# A helical minibinder and its nucleotidyltransferase-domain target

We start with a minibinder of 69 residues in three helices. It lays the first two against its target, a nucleotidyltransferase domain-containing protein from an Alphaproteobacteria bacterium. Every structure and change in binding here is a computer's prediction, not an observation.

The starting design: QDEDDRDFFKRIERKAQRILETGPNKRETLERFLEAFEEDFEAAGDLPPEVRERFDNLREFIKSLIENL

The target: MMVEPNRYEDQPFGLPPLTIDNIRRFLMGWPEIERIEIFGSRAMGNYRYNSDIDICVWGEAIDPDLFSRIRSGLQDLPIPYKIDVVQYETISHPPFKAHIDEHGVDFFKALKMGRGE

Modelled complex:
Amino acid sequence: MMVEPNRYEDQPFGLPPLTIDNIRRFLMGWPEIERIEIFGSRAMGNYRYNSDIDICVWGEAIDPDLFSRIRSGLQDLPIPYKIDVVQYETISHPPFKAHIDEHGVDFFKALKMGRGE
Amino acid sequence: QDEDDRDFFKRIERKAQRILETGPNKRETLERFLEAFEEDFEAAGDLPPEVRERFDNLREFIKSLIENL
């Protein structure tokens, strides 16, 4: 069943610019993060207007306490979306890692392409 | 489908209330949240009337929280 068109179809991950900017600014504040990918429906293009934002972070220097602070900060952003966060190095389930390897989209790279390149 | 939409709106309401309860800079944070919510409201497009009513009601709720600060 079709629910509704997403008016931000030409935007990265189908997300409004202010939502993207909130996420970008927060993540740039953590030098321990080496790489960030969006995965799940927003990376695959089969999202709905209310779909979660699934984020995978990489960082050898990210210990569990630091990860918990990163995750909590993302979840507390003043945006209406639920953000699910995982750390790549701590994923022990091989099919889940393979899913991110296959479908994950580099967050910052996608933002550059979404600027009309 | 209906349950996913209800969870979405409940989460938005709870987040607005949490900002009132726990955050410093409550007014600024709620104003930023409202702005992002209004962008999401515009992104929703041609929604069923019932869903659009929920967006409208929640928008007015958030505005009232800001006005009562």
């Amino acid at each position: 069943m079709m629910v509704e068109p997403n008016r931000y179809e030409d935007q990265p991950f189908g997300l409004p610019p202010l939502t993207i900017d909130n996420i970008r600014r927060f993540l740039m504040g953590w030098p321990e993060i080496e790489r960030i990918e969006i995965f799940g429906s927003r990376a695959m293009g089969n999202y709905r207007y209310n779909s979660d934002i699934d984020i995978c972070v990489w960082g050898e220097a990210i210990d569990p306490d630091l990860f918990s602070r990163i995750r909590s900060g993302l979840q507390d952003l003043p945006i209406p979306y639920k953000i699910d966060v995982v750390q790549y190095e701590t994923i022990s389930h091989p099919p889940f890692k393979a899913h991110i390897d296959e479908h994950g989209v580099d967050f910052f790279k996608a933002l550059k392409m979404g600027r009309g390149e | 489908q209906d349950e996913d939409d209800r969870d979405f709106f409940k989460r938005i309401e709870r987040k607005a209330q949490r900002i009132l309860e726990t955050g410093p800079n409550k007014r600024e944070t709620l104003e930023r949240f409202l702005e992002a919510f209004e962008e999401d409201f515009e992104a929703a497009g041609d929604l069923p009337p019932e869903v659009r009513e929920r967006f409208d009601n929640l928008r007015e709720f958030i505005k009232s929280l800001i006005e009562n600060l």

The binder's Phe8, Ile12, Phe33, Ala36 and Asp40 gather around a target loop running from Pro78 to Tyr81. On helix 1, Asp5 pairs with the target's Arg48, and Lys15 hydrogen-bonds to target backbone. Helix 2 runs past the target's Leu18 toward its Arg7 and Tyr8. Each mutant is made from, and compared with, the current lead, our best design so far.

## 1. E35D

Here we examine E35D, and predicted binding is essentially unaffected. On helix 2, Glu35 rests against the target's Leu18, which the shorter aspartate only grazes. That contact seems to count for little, and we keep the starting design.

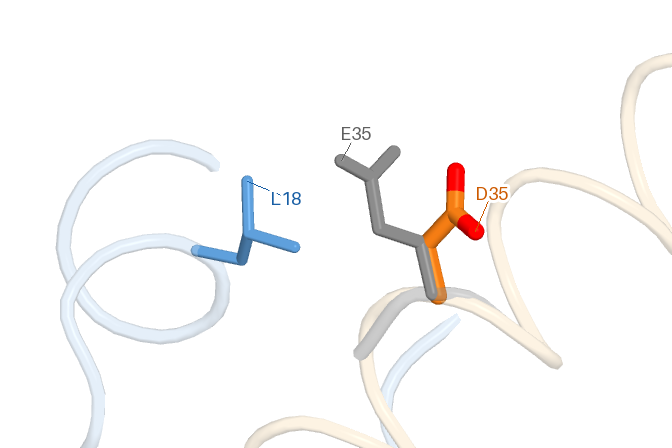
E35D beside the target's Leu18, with the old side chain gray, the new one orange and the target blue. These views use one predicted model apiece and draw its polar contacts as dashes; the discussion ignores those that don't recur across predictions.

## 2. L47H

Now, when it comes to L47H, predicted binding gets worse. Leu47, in the loop after helix 2, lies against the target's Glu4 and Tyr49. The mutant cannot be placed reliably, so we can only guess that polar histidine suits this spot less well. Leucine stays.

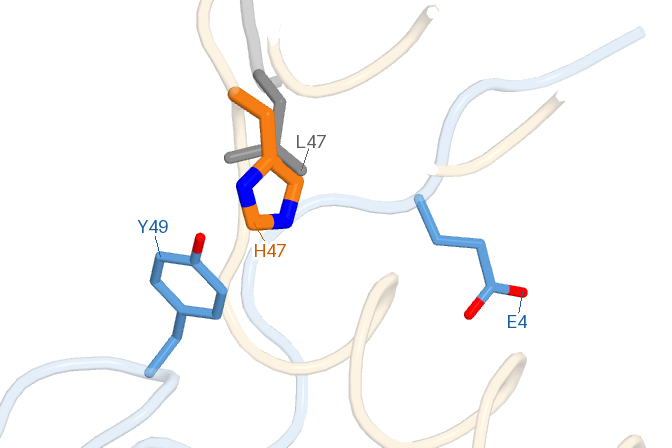
L47H with the target's Glu4 and Tyr49.

## 3. D40V

D40V makes predicted binding far stronger. Asp40, on helix 2, touches the target's Pro80 and Tyr81 and hydrogen-bonds to the latter. Valine gives up the bond, keeps both neighbours and adds the target's Tyr49. Burying a charge among these rings is probably costly, whereas valine sheds water easily. The binder's Glu42 also trades its backbone bond to the target's Arg7 for a salt bridge, and bonds to Tyr8. This becomes the current lead.

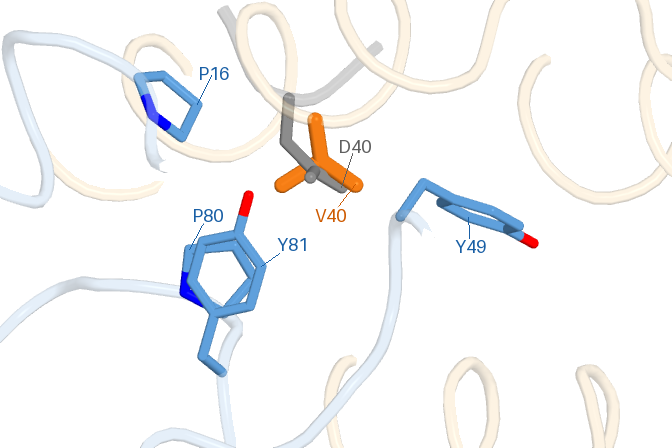
D40V among the target's Pro16, Tyr49, Pro80 and Tyr81.

## 4. A43Y

Here we look at A43Y, and modelled binding is enhanced. At the end of helix 2, alanine touches the target's Tyr8, while tyrosine reaches its Gln11, Pro16 and Pro17. Aromatic rings sit well against prolines, which plausibly outweighs the contacts lost by the binder's Glu42 and Phe55. We carry Tyr43 forward.

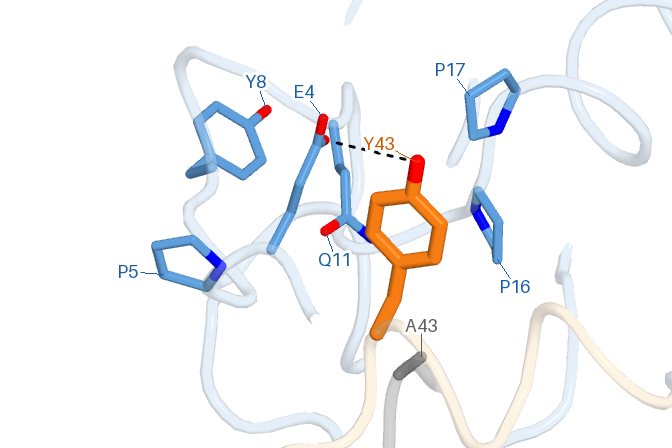
A43Y with target residues including Tyr8, Gln11, Pro16 and Pro17.

## 5. E39Q

With E39Q, computed binding stays about where it was. This helix 2 position lets go of the target's Pro17, but still lies along Pro16 and Leu18 and bonds to the Leu18 backbone. An amide can accept that bond too, so the charge appears dispensable. We keep Glu39.

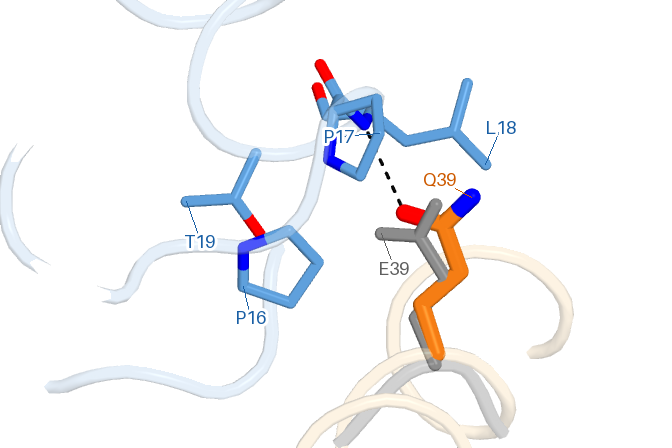
E39Q along the target's Pro16, Pro17, Leu18 and Thr19.

## 6. E42D

E42D makes predicted binding hardly any different. In the current lead, Glu42 on helix 2 has no lasting hold on the target, and aspartate finds none either. The swap is set aside.

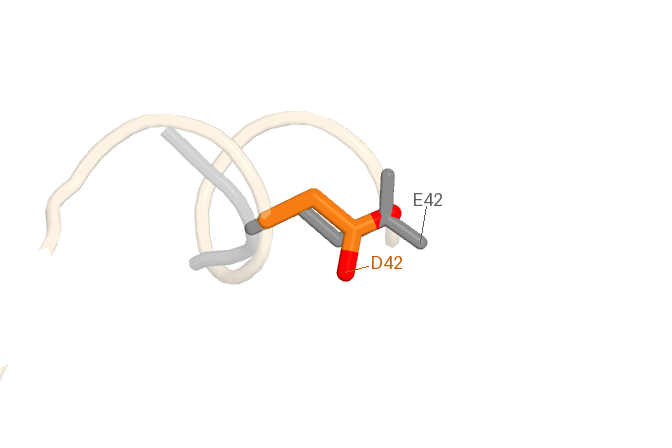
E42D, with no target residue near enough to draw.

## 7. A36G+V40T

Here we take A36G+V40T, and predicted binding is greatly diminished. Both swaps lie on helix 2. Ala36 sits against the target's Ile79, whereas glycine just brushes Pro80. Threonine hydrogen-bonds to the target's Tyr81, but loses valine's contacts with Tyr49 and Pro80.

Glycine may loosen the helix, and threonine puts polarity back into a seemingly hydrophobic site. We cannot divide the blame, and we keep neither.

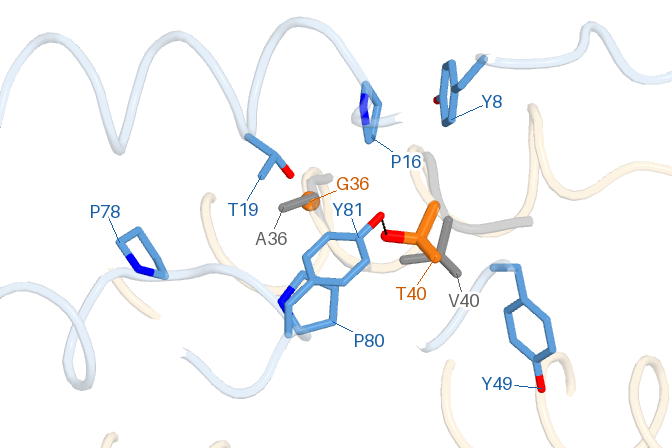
A36G+V40T with target residues including Tyr49, Pro78, Pro80 and Tyr81.

## 8. I12V+G45P

When it comes to I12V+G45P, modelled binding gets better. On helix 1, valine meets the target's Pro80 as isoleucine does. In the loop, Gly45 has no settled partner, while proline skims the target's Pro5, Asn6 and Arg7. The binder's Tyr43 gains contact with that arginine, and its Ala44 shifts from the target's Tyr49 to Tyr8.

Proline may stiffen the loop in a useful shape, though neither swap is tested alone. Both enter the current lead.

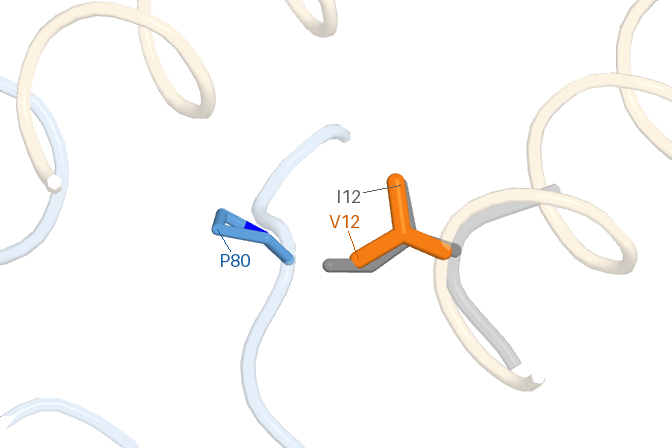
I12V beside the target's Pro80.

## 9. D5S+E39I

D5S+E39I makes computed binding weaker. Asp5 on helix 1 forms a salt bridge with the target's Arg48 and hydrogen bonds with Tyr49 and Asn50, and serine keeps none of these bonds. On helix 2, isoleucine retains the target's Pro16 but cannot replace glutamate's bonds to the Leu18 and Thr19 backbone. Either loss could explain the result, and the lead stands.

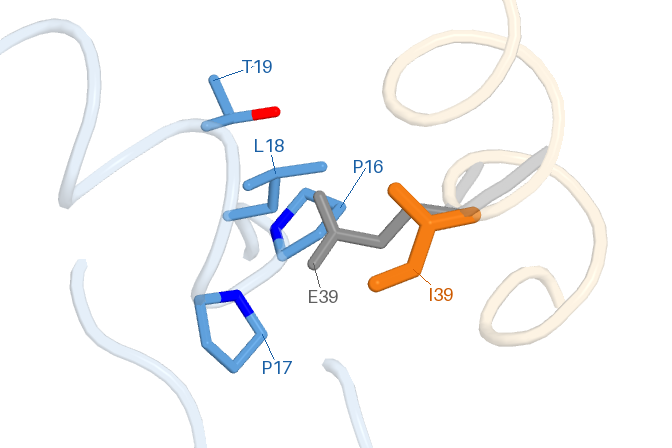
E39I with the target's Pro16, Pro17, Leu18 and Thr19.

## 10. E42N

Here we examine E42N, and expected binding is largely unaffected. Acid or amide, this helix 2 residue only grazes the target's Asn6, which suggests a peripheral role. Glu42 remains.

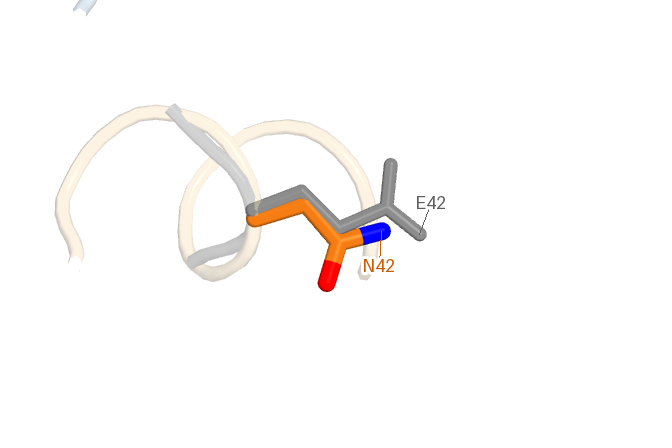
E42N, with no target residue within drawing range.

## 11. R11Y

Turning to R11Y, predicted binding stays roughly level. Arg11 on helix 1 makes glancing contact with the target's Asn50, Asp52 and Lys82. Tyrosine settles against its Pro80, Tyr81 and Lys82 and bonds to the Tyr81 backbone. The interface looks richer, so the contacts do not explain the flat result. We keep arginine.

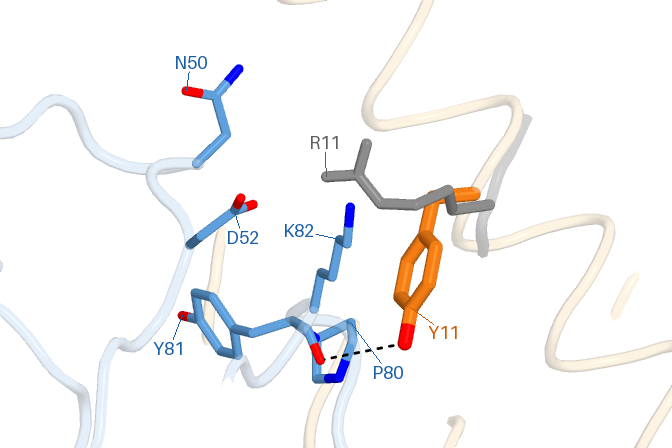
R11Y with the target's Asn50, Asp52, Pro80, Tyr81 and Lys82.

## 12. F8L+Y43F

F8L+Y43F makes modelled binding far weaker. On helix 1, leucine meets the same target residues as Phe8, namely Tyr49, Asn50 and Pro80, but without an aromatic face. Phe43 keeps the target's Gln11, Pro16 and Pro17, yet loses Asn6, Arg7 and Tyr8, including a backbone-to-backbone bond with Tyr8.

The tyrosine hydroxyl may help seat the end of helix 2, but the missing ring at position 8 could matter as much. Both swaps are dropped.

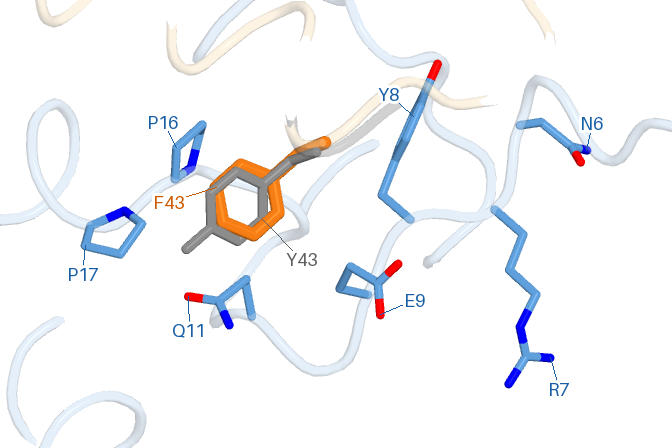
Y43F with target residues including Asn6, Arg7, Tyr8, Gln11, Pro16 and Pro17.

## 13. D4S+Y43M

Here we consider D4S+Y43M, and computed binding is diminished. On helix 1, serine forfeits Asp4's salt bridge to the target's Arg48. Methionine covers much of Tyr43's site but loses the target's Asn6, Pro17 and the backbone bond with Tyr8. The lost charge, the more flexible side chain or both may be responsible. The lead is unchanged.

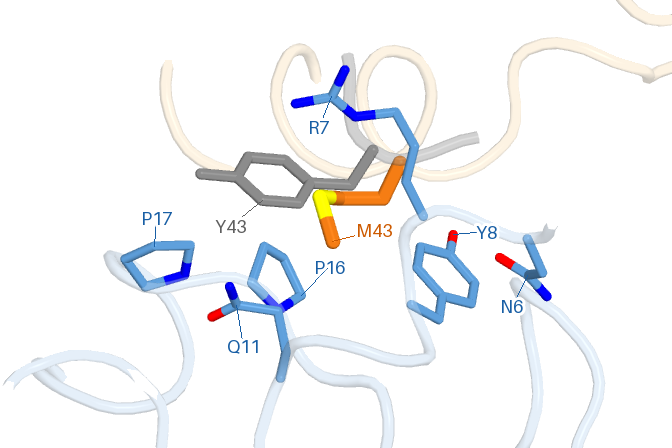
Y43M with the target's Asn6, Arg7, Tyr8, Gln11, Pro16 and Pro17.

## 14. T29V

As for T29V, predicted binding stays much where it was. Threonine and valine are similar in shape, and from this spot on helix 2 both scarcely reach the target's Pro78. Extra hydrophobicity apparently has little to work with, so Thr29 stays.

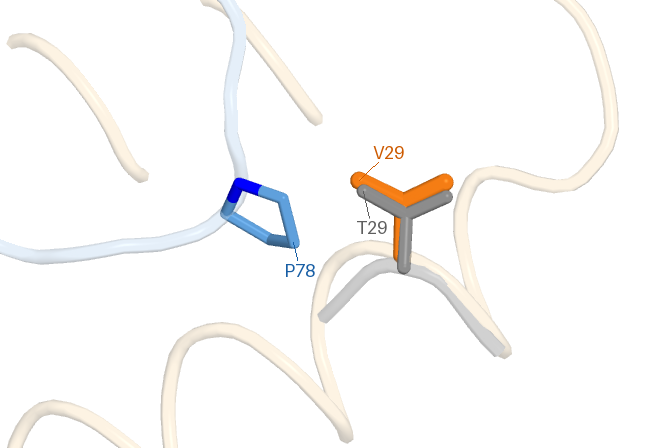
T29V near the target's Pro78.

## 15. K15L+V51L

K15L+V51L makes expected binding weaker. Lys15 on helix 1 donates hydrogen bonds to the target backbone at Gln75, Leu77 and Ile79. Leucine's side chain cannot, and merely skims Ile79 and Pro80. On helix 3, position 51 grazes the target's Tyr49 either way. The binder's Asp4 also loses its salt bridge. Removing lysine is the likelier cause, though it is not isolated, and we take neither swap.

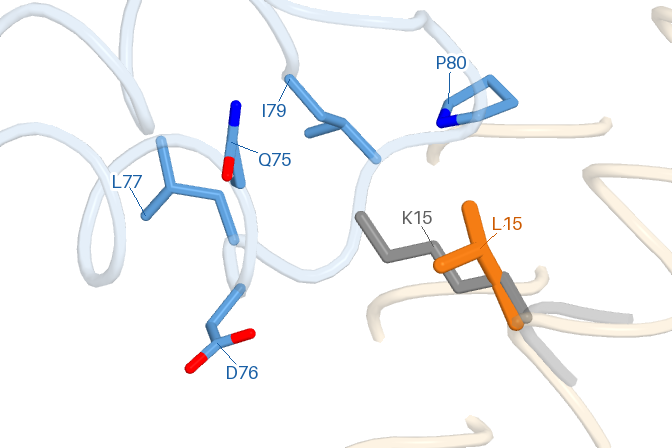
K15L with the target's Gln75, Asp76, Leu77, Ile79 and Pro80.

## 16. F33L

Here we try F33L, and modelled binding is about the same. Phe33 on helix 2 covers the target's Pro78, Ile79 and Pro80. Leucine holds the first two, while the binder's Phe8 picks up the target's Tyr81. A sizeable hydrophobic side chain seems sufficient, and the lead retains Phe33.

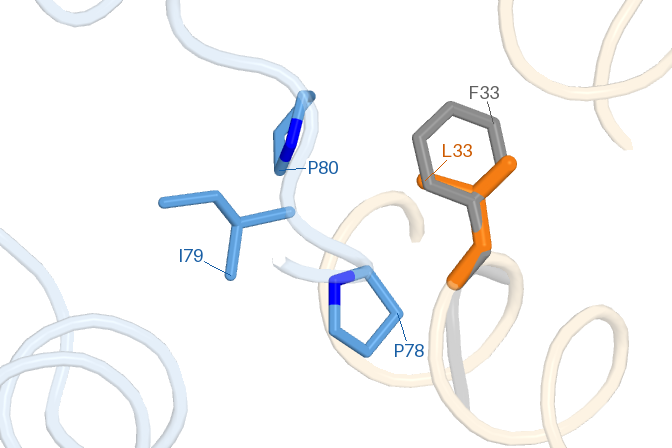
F33L against the target's Pro78, Ile79 and Pro80.

## 17. Y43F+D46Y

Now, with Y43F+D46Y, predicted binding gets worse. Of Tyr43's target partners, phenylalanine keeps only Tyr8 and Pro16, and the backbone bond goes. In the binder's loop, Asp46 pairs with the target's Arg7, whereas tyrosine finds no stable partner. Either change could be costly, and neither is kept.

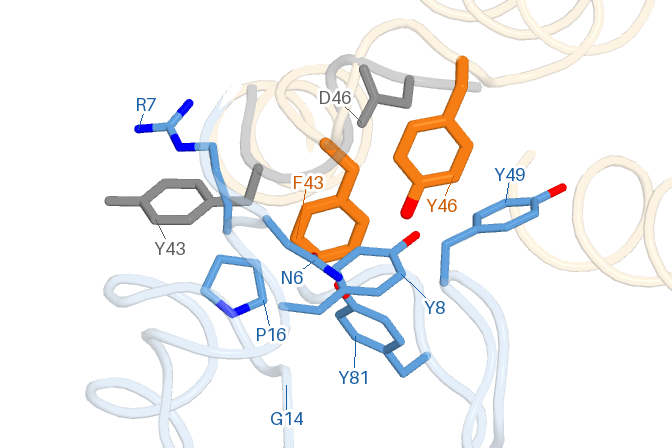
Y43F+D46Y with target residues including Asn6, Arg7, Tyr8 and Pro16.

## What the target wants

The best design overall is mutant 8, which carries I12V+D40V+A43Y+G45P. It is predicted to bind far better than the start, with a confidently modelled interface.

Its sequence: QDEDDRDFFKRVERKAQRILETGPNKRETLERFLEAFEEVFEYAPDLPPEVRERFDNLREFIKSLIENL

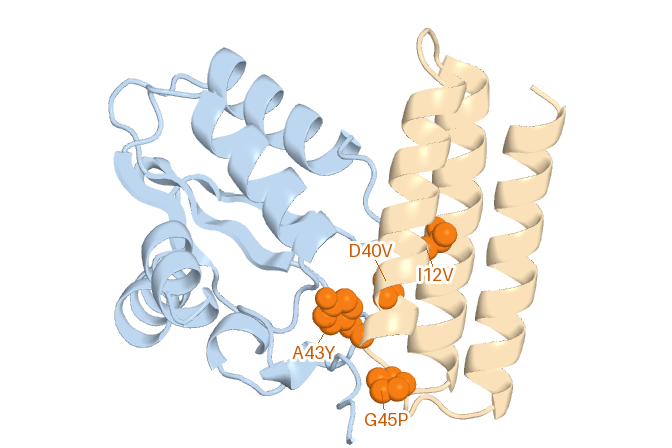
The final complex, with the target pale blue, the binder pale orange and the side chains that differ from the start as orange spheres.

So what do the predictions favor? First, a hydrophobic centre over the target's Tyr49 and its Pro78 to Tyr81 loop, built from binder positions 8, 12, 33, 36 and 40. Valine in place of aspartate at 40 is the clearest gain, and 33 accepts phenylalanine or leucine. Second, they favor tyrosine at 43, spanning the target's Tyr8, Gln11 and paired prolines. Every mutant replacing it fares worse, although each carries a second swap. Val12 and Pro45 are favored as a pair.

Around that centre, the predictions favor keeping the polar anchors, though much of the evidence comes from double swaps. These are acids at 4 and 5 for the target's Arg48, an acid at 46 for its Arg7, and lysine at 15 and glutamate or glutamine at 39 for its backbone. Binder positions 11, 29, 35 and 42 tolerate the swaps tried.

The changes to avoid, on these predictions, are a charge at 40, histidine in place of Leu47, swaps that strip the polar anchors, and above all the pairs A36G+V40T and F8L+Y43F, which alter the heart of the interface.